The target is a eukaryotic lipocalin/cytosolic fatty-acid binding domain-containing protein.

Target sequence: MPKLKPLDVKIDPIRCMGDWYVQRQIPAVSAFEKDVHNGKESYTWDELKEKVTVKYTFNRGSHDAPVTTVYQKGWVKSNAGTEWRVAPWLGFFYLPFSLPYYIIDIDTNDYSYMTAAGPSIKGNWLYVMTREKVVEESKIQKMLEVVEKNGFDLSQVATVPHKQD

Starting minibinder: DYREEMKEFLKQLKKLKKKGEKEWVAYAVGIGVGWVNYNVDDMDIKRAKQLIKLVEEFIKENPELTEITVKYLKEIIKALKERIEELEQ

The predicted pose of the binder on its target:
């Protein structure tokens, strides 16, 4: 697998805060993220600690299954703002090591979409994310072109269904 | 220090196991595989052997681990052994 590189563009990590709907993914731990529905990443900035609180929620198997919530702490590593580190929270402590979180694509104008990736069990995990739950398929396909240019095998990318209101 | 990080990881994994949270144990070990895969190219033979010993001892000392958890721990050992083979060529 080619080594991932963060996007070589300066961004504002504060503008990455808030909610992101996961539209497409390659899971980090497939045994844990089996048949993901309603995947959502929520980023909150802690001004005092200069850290990101990461909250990831999803349902396994169906829209109505119990919600699984994963917390992580994150911090910006690179001057460009496109390389972060994350450490998972296990309910009463954080794991004692951190992993890279690379922003490989982002809307630098409105921060309306972004794609993140990092190392996993086999290759790299991938989250293709948008601010809106419902987006035109043509927008997703354009984002997937960038994913493919970054060396990902699109046949491994799963669609994340979202419950409609 | 990879050795100390692995020791602390395995200690915390044992605590999580005692709470009976099998899915979270599998999650944590899966993250551990990712961590090893990210760092293995920076390890020398001595370090890789130290980590293998720690993980092998953990598996032996914890016979109640689930099948998937053991599989992931063995993936860590496999990655470290492959690194050793690479460096010995």
């Amino acid at each position: 697998m080619p080594k991932l590189k963060p996007l070589d563009v300066k961004i504002d990590p504060i503008r990455c805060m808030g909610d992101w709907y996961v539209q497409r993914q390659i899971p980090a731990v497939s045994a844990f993220e089996k048949d993901v529905h309603n995947g959502k990443e929520s980023y909150t900035w802690d001004e005092l600690k200069e850290k990101v609180t990461v909250k990831y929620t999803f349902n396994r198997g169906s829209h109505d299954a119990p919600v699984t919530t994963v917390y992580q702490k994150g911090w910006v590593k690179s001057n460009a703002g496109t390389e972060w580190r994350v450490a998972p929270w296990l309910g009463f402590f954080y794991l004692p090591f951190s992993l890279p979180y690379y922003i490989i694509d982002i809307d630098t104008n409105d921060y309306s979409y972004m794609t993140a990736a990092g190392p996993s069990i086999k290759g790299n995990w991938l989250y293709v994310m948008t601010r809106e739950k419902v987006v035109e398929e043509s927008k997703i396909q354009k984002m997937l072109e960038v994913v493919e240019k970054n060396g990902f095998d699109l046949s491994q990318v799963a669609t994340v269904p979202h419950k409609q209101d | 220090d990879y050795r100390e990080e692995m020791k602390e990881f395995l200690k915390q994994l044992k605590k999580l196991k005692k709470k009976g949270e099998k899915e979270w144990v599998a999650y944590a070990v899966g993250i551990g595989v990712g961590w090893v895969n990210y760092n293995v190219d920076d390890m020398d033979i001595k370090r890789a052997k130290q980590l293998i010993k720690l993980v092998e001892e953990f598996i032996k000392e914890n016979p109640e681990l689930t099948e998937i958890t053991v599989k992931y721990l063995k993936e860590i050992i496999k990655a470290l052994k492959e690194r050793i083979e690479e460096l010995e060529q």

Every structure and binding outcome here came from computational prediction, and none was measured in an experiment.

We begin with Q12F+G30M+Y72T. The binder's Q12 lay against target F93, G30 grazed target V29 and I121, and Y72 contacted target V29, A31 and I121. This variant ranked far lower than the start, and the model could not place it reliably. Crowding at position 30 or loss of the tyrosine ring may have been responsible, but the mutations were not tested separately.

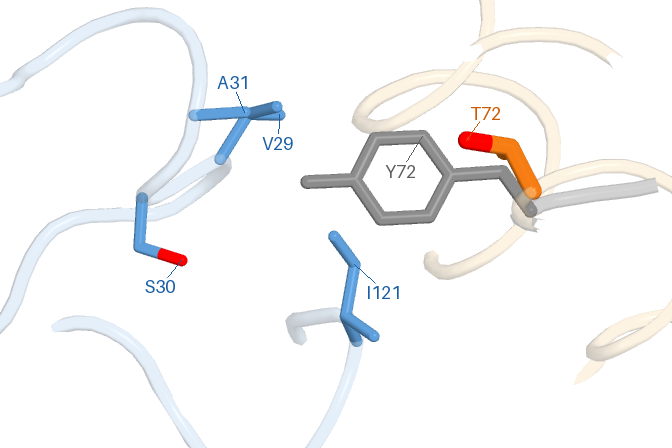
Y72T, laid onto the earlier pose near target V29, A31 and I121, with the old side chain gray, the new one orange and target residues blue. Each close-up shows one of several predicted models, with close polar atoms joined by dashes; the discussion ignores those that don't recur across predictions.

V33A shortened a helix 2 side chain that touched target I121. Predicted affinity increased, and this became the working design. Alanine kept the contact, binder E75 now reached I121 too, and binder N37 moved a hydrogen bond from the backbone of I121 to that of target G123. The smaller residue probably let this loop settle more comfortably against the binder.

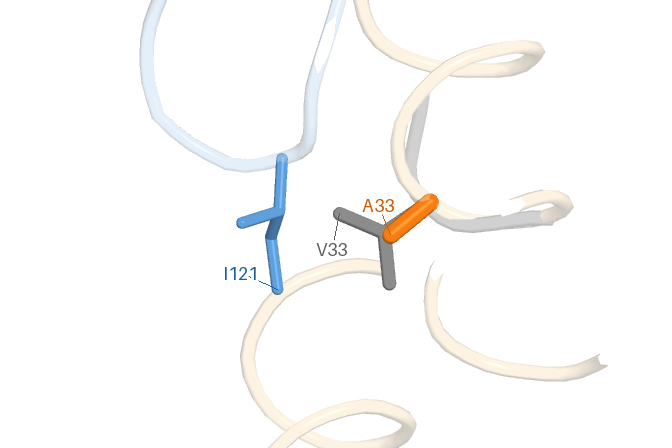
V33A beside target I121.

E23A+Y38L changed both ends of helix 2. E23 had touched target F32 and formed a salt bridge with R60, while Y38 had hydrogen-bonded to target R85 and rested on P100 and P119. The pair was predicted to bind worse than the working design. Alanine only brushed F32, and leucine kept just P100. Neither could supply a polar partner for a target arginine, so either loss may have mattered.

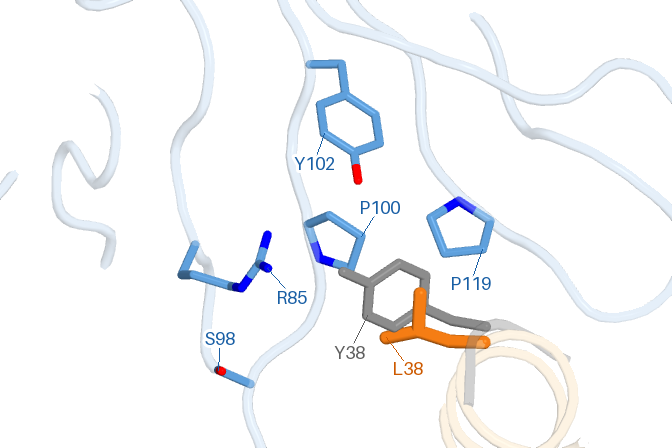
Y38L near target R85, P100 and P119.

Y38K replaced that same tyrosine on its own. Predicted affinity was far lower. Lysine held on to target P100 but lost R85 and P119. This pocket seems to suit an aromatic ring, which can cover prolines while its hydroxyl meets the arginine. A positive charge near R85 may have added to the cost.

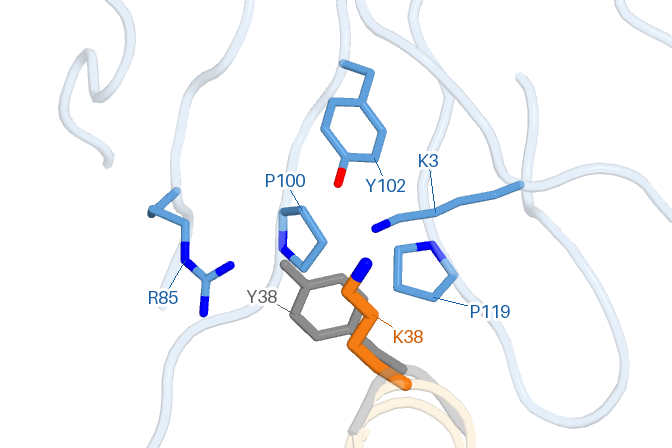
Y38K among target R85, P100 and P119.

W35M+Y38L+I68V changed Y38 again, along with W35, which lay on target F97 and L99, and I68, which touched target A31. It came out far behind in the prediction. The binder shifted: M35 traded F97 for P119, L38 touched only P119, and V68 stayed on A31. Binder N37 and Y72 lost their hydrogen bonds to the target backbone. Removing both large rings may have loosened the anchoring of helix 2.

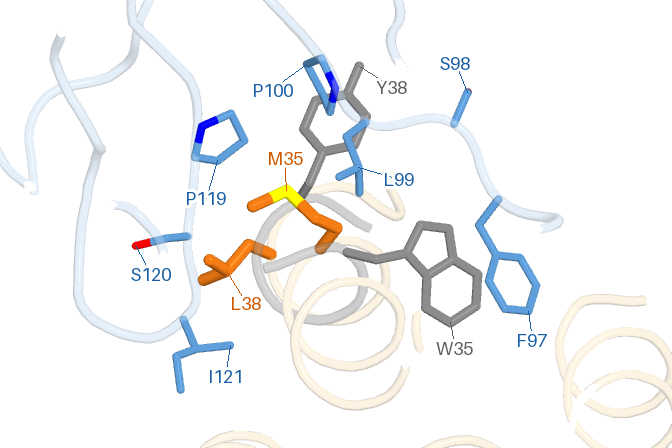
W35M and Y38L near target F97, L99, P100 and P119.

G34V+Y38M paired another substitution of the tyrosine with one at a glycine that only skimmed target L99 and P119 to I121. The variant ranked lower. Valine pressed against P119, S120 and I121, and methionine reached L99, P100 and P119, but the bond to R85 was gone and binder A33 left I121. The added packing apparently could not make up for those losses.

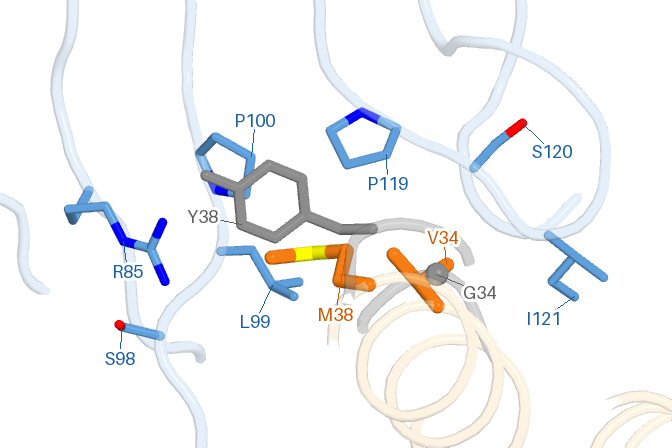
G34V and Y38M near target R85, L99, P119 and I121.

W24I replaced a tryptophan resting on target F32 and V70. Predicted affinity was essentially unchanged, and the working design kept W24. Isoleucine touched target L90 instead, and binder L16 picked up target F93. One set of hydrophobic contacts seems to have stood in for another.

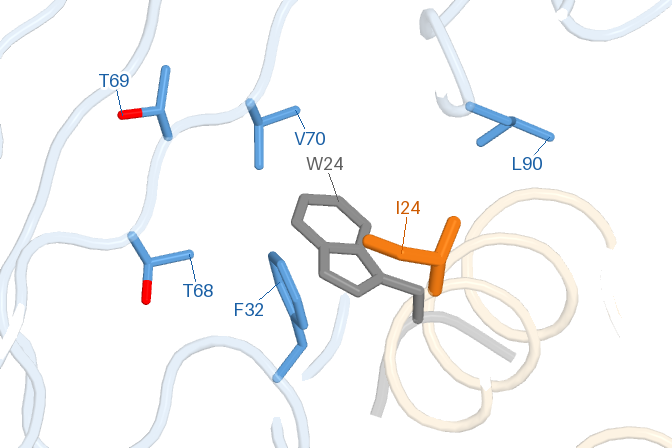
W24I near target F32, V70 and L90.

In Q12M+Y72R, the outgoing glutamine touched target F93. The tyrosine, on helix 4, covered target V29, A31 and I121 and hydrogen-bonded to the A31 backbone. Predicted affinity decreased. Methionine spread along target F93 to P96, but arginine hardly reached I121, and binder I68 came off A31. The weakened hold of helix 4 is a plausible explanation, though the two effects cannot be separated.

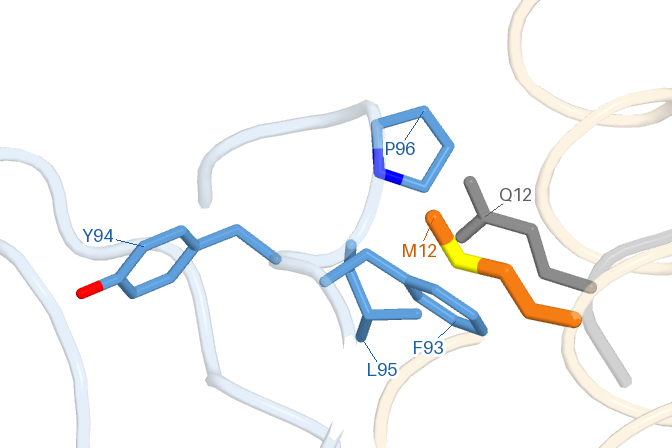
Q12M along target F93, Y94, L95 and P96.

Q12E+W35Y+K81E altered the binder's contact with target F93, its tryptophan on target F97 and L99, and a lysine with no consistent target partner. This combination was predicted to bind far worse. No dependable binding arrangement emerged, so contacts cannot explain the result. A charge beside the hydrophobic loop and a smaller ring at position 35 are both possible causes.

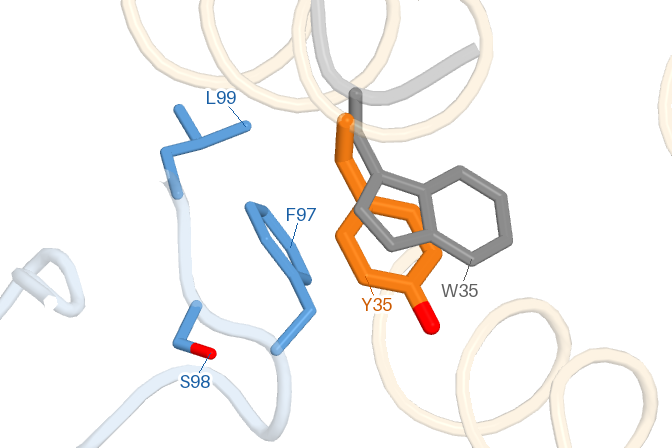
W35Y near target F97, S98 and L99.

A26L+A33K enlarged two alanines, the first just within reach of target V29 and the second on target I121. It came out behind in the prediction. Leucine found target A31, and lysine both touched I121 and hydrogen-bonded to its backbone. However, binder E75 left I121, and N37 switched back from target G123 to I121. These changes reversed those seen with V33A, suggesting that bulk at position 33 was unwelcome, although L26 may have contributed.

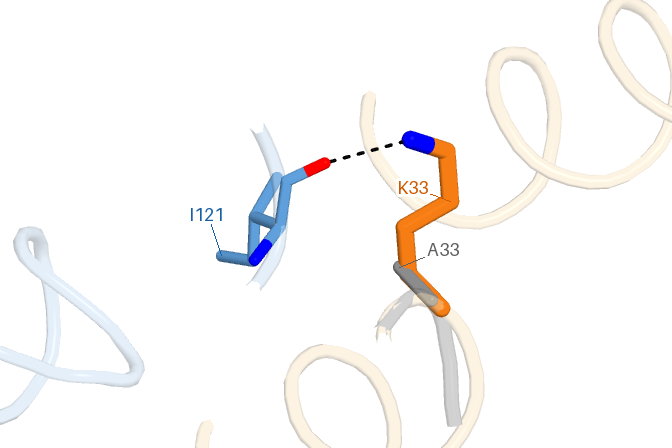
A33K beside target I121.

F9Y+Q12K+A33G changed binder residues lying, respectively, on target L95 to F97, on F93 and on I121. The variant ranked far lower, and its position on the target was uncertain. Added polarity against the hydrophobic loop could have hurt, as could a helix-weakening glycine, but no single mutation can be blamed.

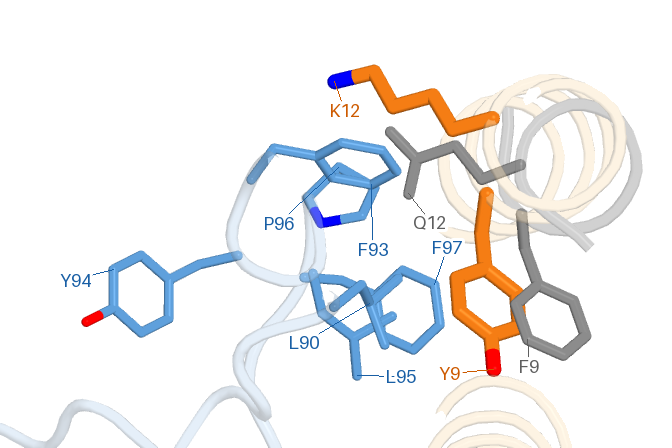
F9Y and Q12K near target F93, L95, P96 and F97.

N37F replaced the asparagine that hydrogen-bonded to the backbone of target S120 and G123. It ranked about level with the working design and was not kept. Phenylalanine gave up those bonds and leaned on target I121, so nonpolar packing apparently compensated for them.

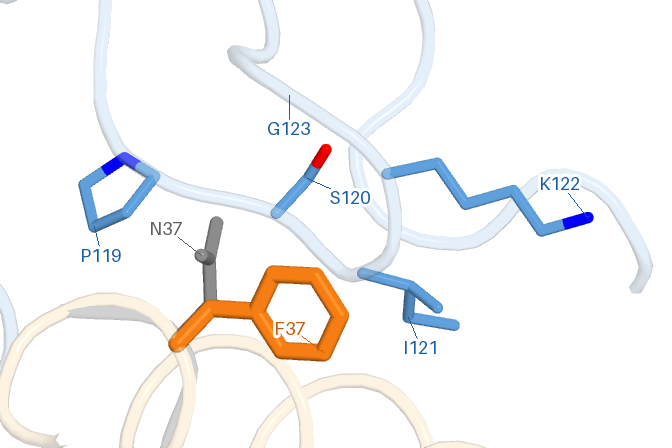
N37F beside target S120, I121 and G123.

E5Q+E75D changed two glutamates, E5 at the fringe of target P96 and F97, and E75 against target I121. Predicted affinity was higher, and both mutations entered the working design. Q5 hydrogen-bonded to the P96 backbone, and binder Q12 to that of target Y94. D75 stayed on I121, binder A28 gained target L90, and N37 lost its bond to G123. Glutamine can donate a hydrogen bond to a backbone carbonyl, which glutamate normally cannot. That may explain the gain, but D75 could share the credit.

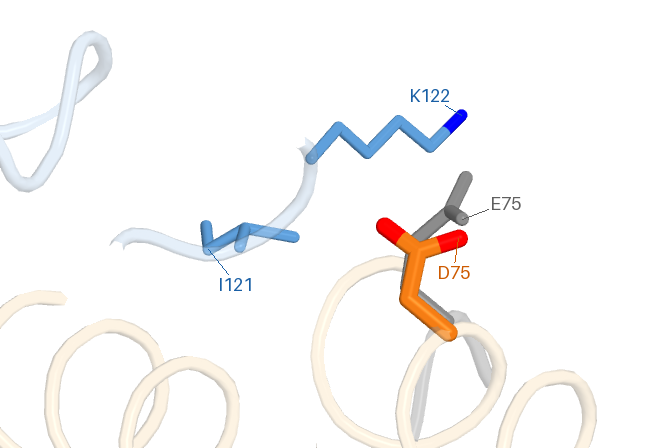
E75D near target I121 and K122.

E8K reversed the charge of a helix 1 residue lying on target P96. Predicted affinity hardly moved, so E8 stayed. Lysine touched the same proline, while binder A28 lost target L90. The contact probably relied on the carbon stretch that both side chains share, whatever their charge.

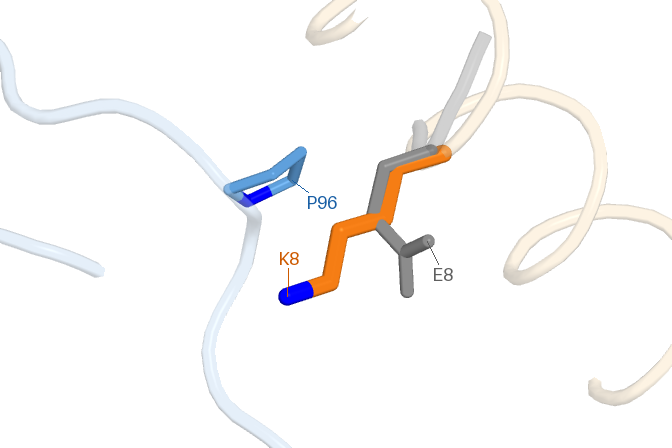
E8K beside target P96.

F9L+A26I+I31Q changed F9, which covered target L95 to F97, A26, which lightly touched target V29, and I31, which sat against target V29 and L95. The variant was predicted to bind better and became the working design. L9 kept P96 and F97, and I26 reached target A31. Q31 retained V29 and L95 and added P88 and L99, while binder W35 let go of L99. Broader packing by helix 2 may have helped, though none of these mutations was tried alone.

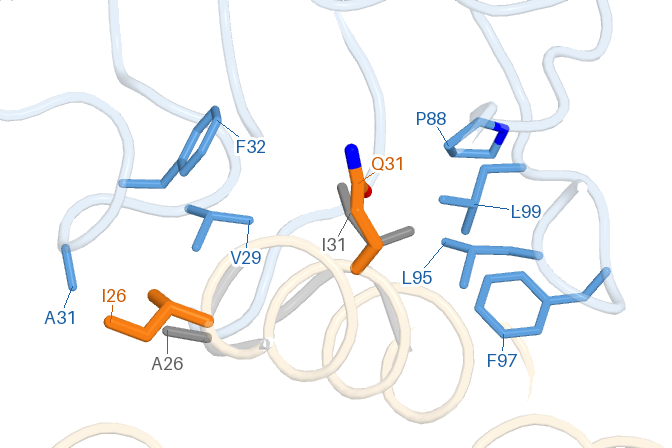
I31Q and A26I near target V29, A31, P88, L95 and L99.

That design was the best overall. Carrying V33A, E5Q+E75D and F9L+A26I+I31Q, it ranked far higher than the start and had a confidently modelled interface.

Final sequence: DYREQMKELLKQLKKLKKKGEKEWVIYAVGQGAGWVNYNVDDMDIKRAKQLIKLVEEFIKENPELTEITVKYLKDIIKALKERIEELEQ

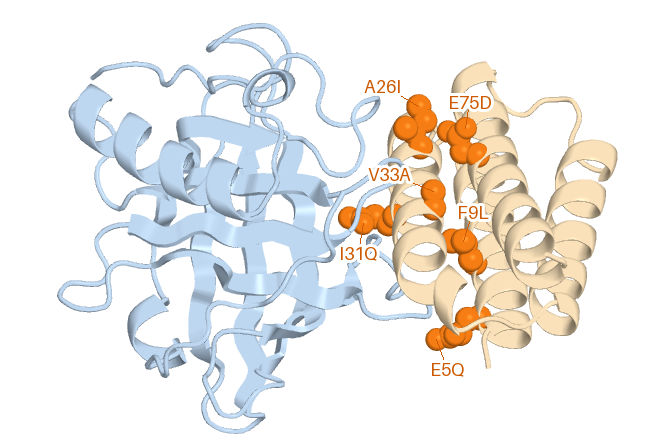
The final complex, with the target pale blue, the binder pale orange and side chains that differ from the start as orange spheres.

So what does this target want? The predictions favor a binder that covers its hydrophobic loops and supplies a few well-placed hydrogen bonds. The clearest preferences, each isolated by a single mutation, were tyrosine over lysine at binder position 38, facing target R85, P100 and P119, and alanine over valine at 33, against target I121.

Evidence from combined mutations supports keeping W35 on target F97, Y72 by target V29, A31 and I121, and perhaps E23 opposite target R60. It also favors Q5 and Q12 along the backbone of the target's Y94 to P96 stretch, with L9, I26, Q31 and D75 as parts of higher-ranking combinations. Binder Y27 contacted target F32, V70, P88 and L90 but was never varied. Positions 8, 24 and 37 each tolerated a quite different side chain.

The predictions argue most firmly against lysine at 38. More tentatively, they disfavor bulk at 30, 33 and 34, charge at 12, and giving up the rings at 35, 38 and 72, even when the variant gains contacts elsewhere.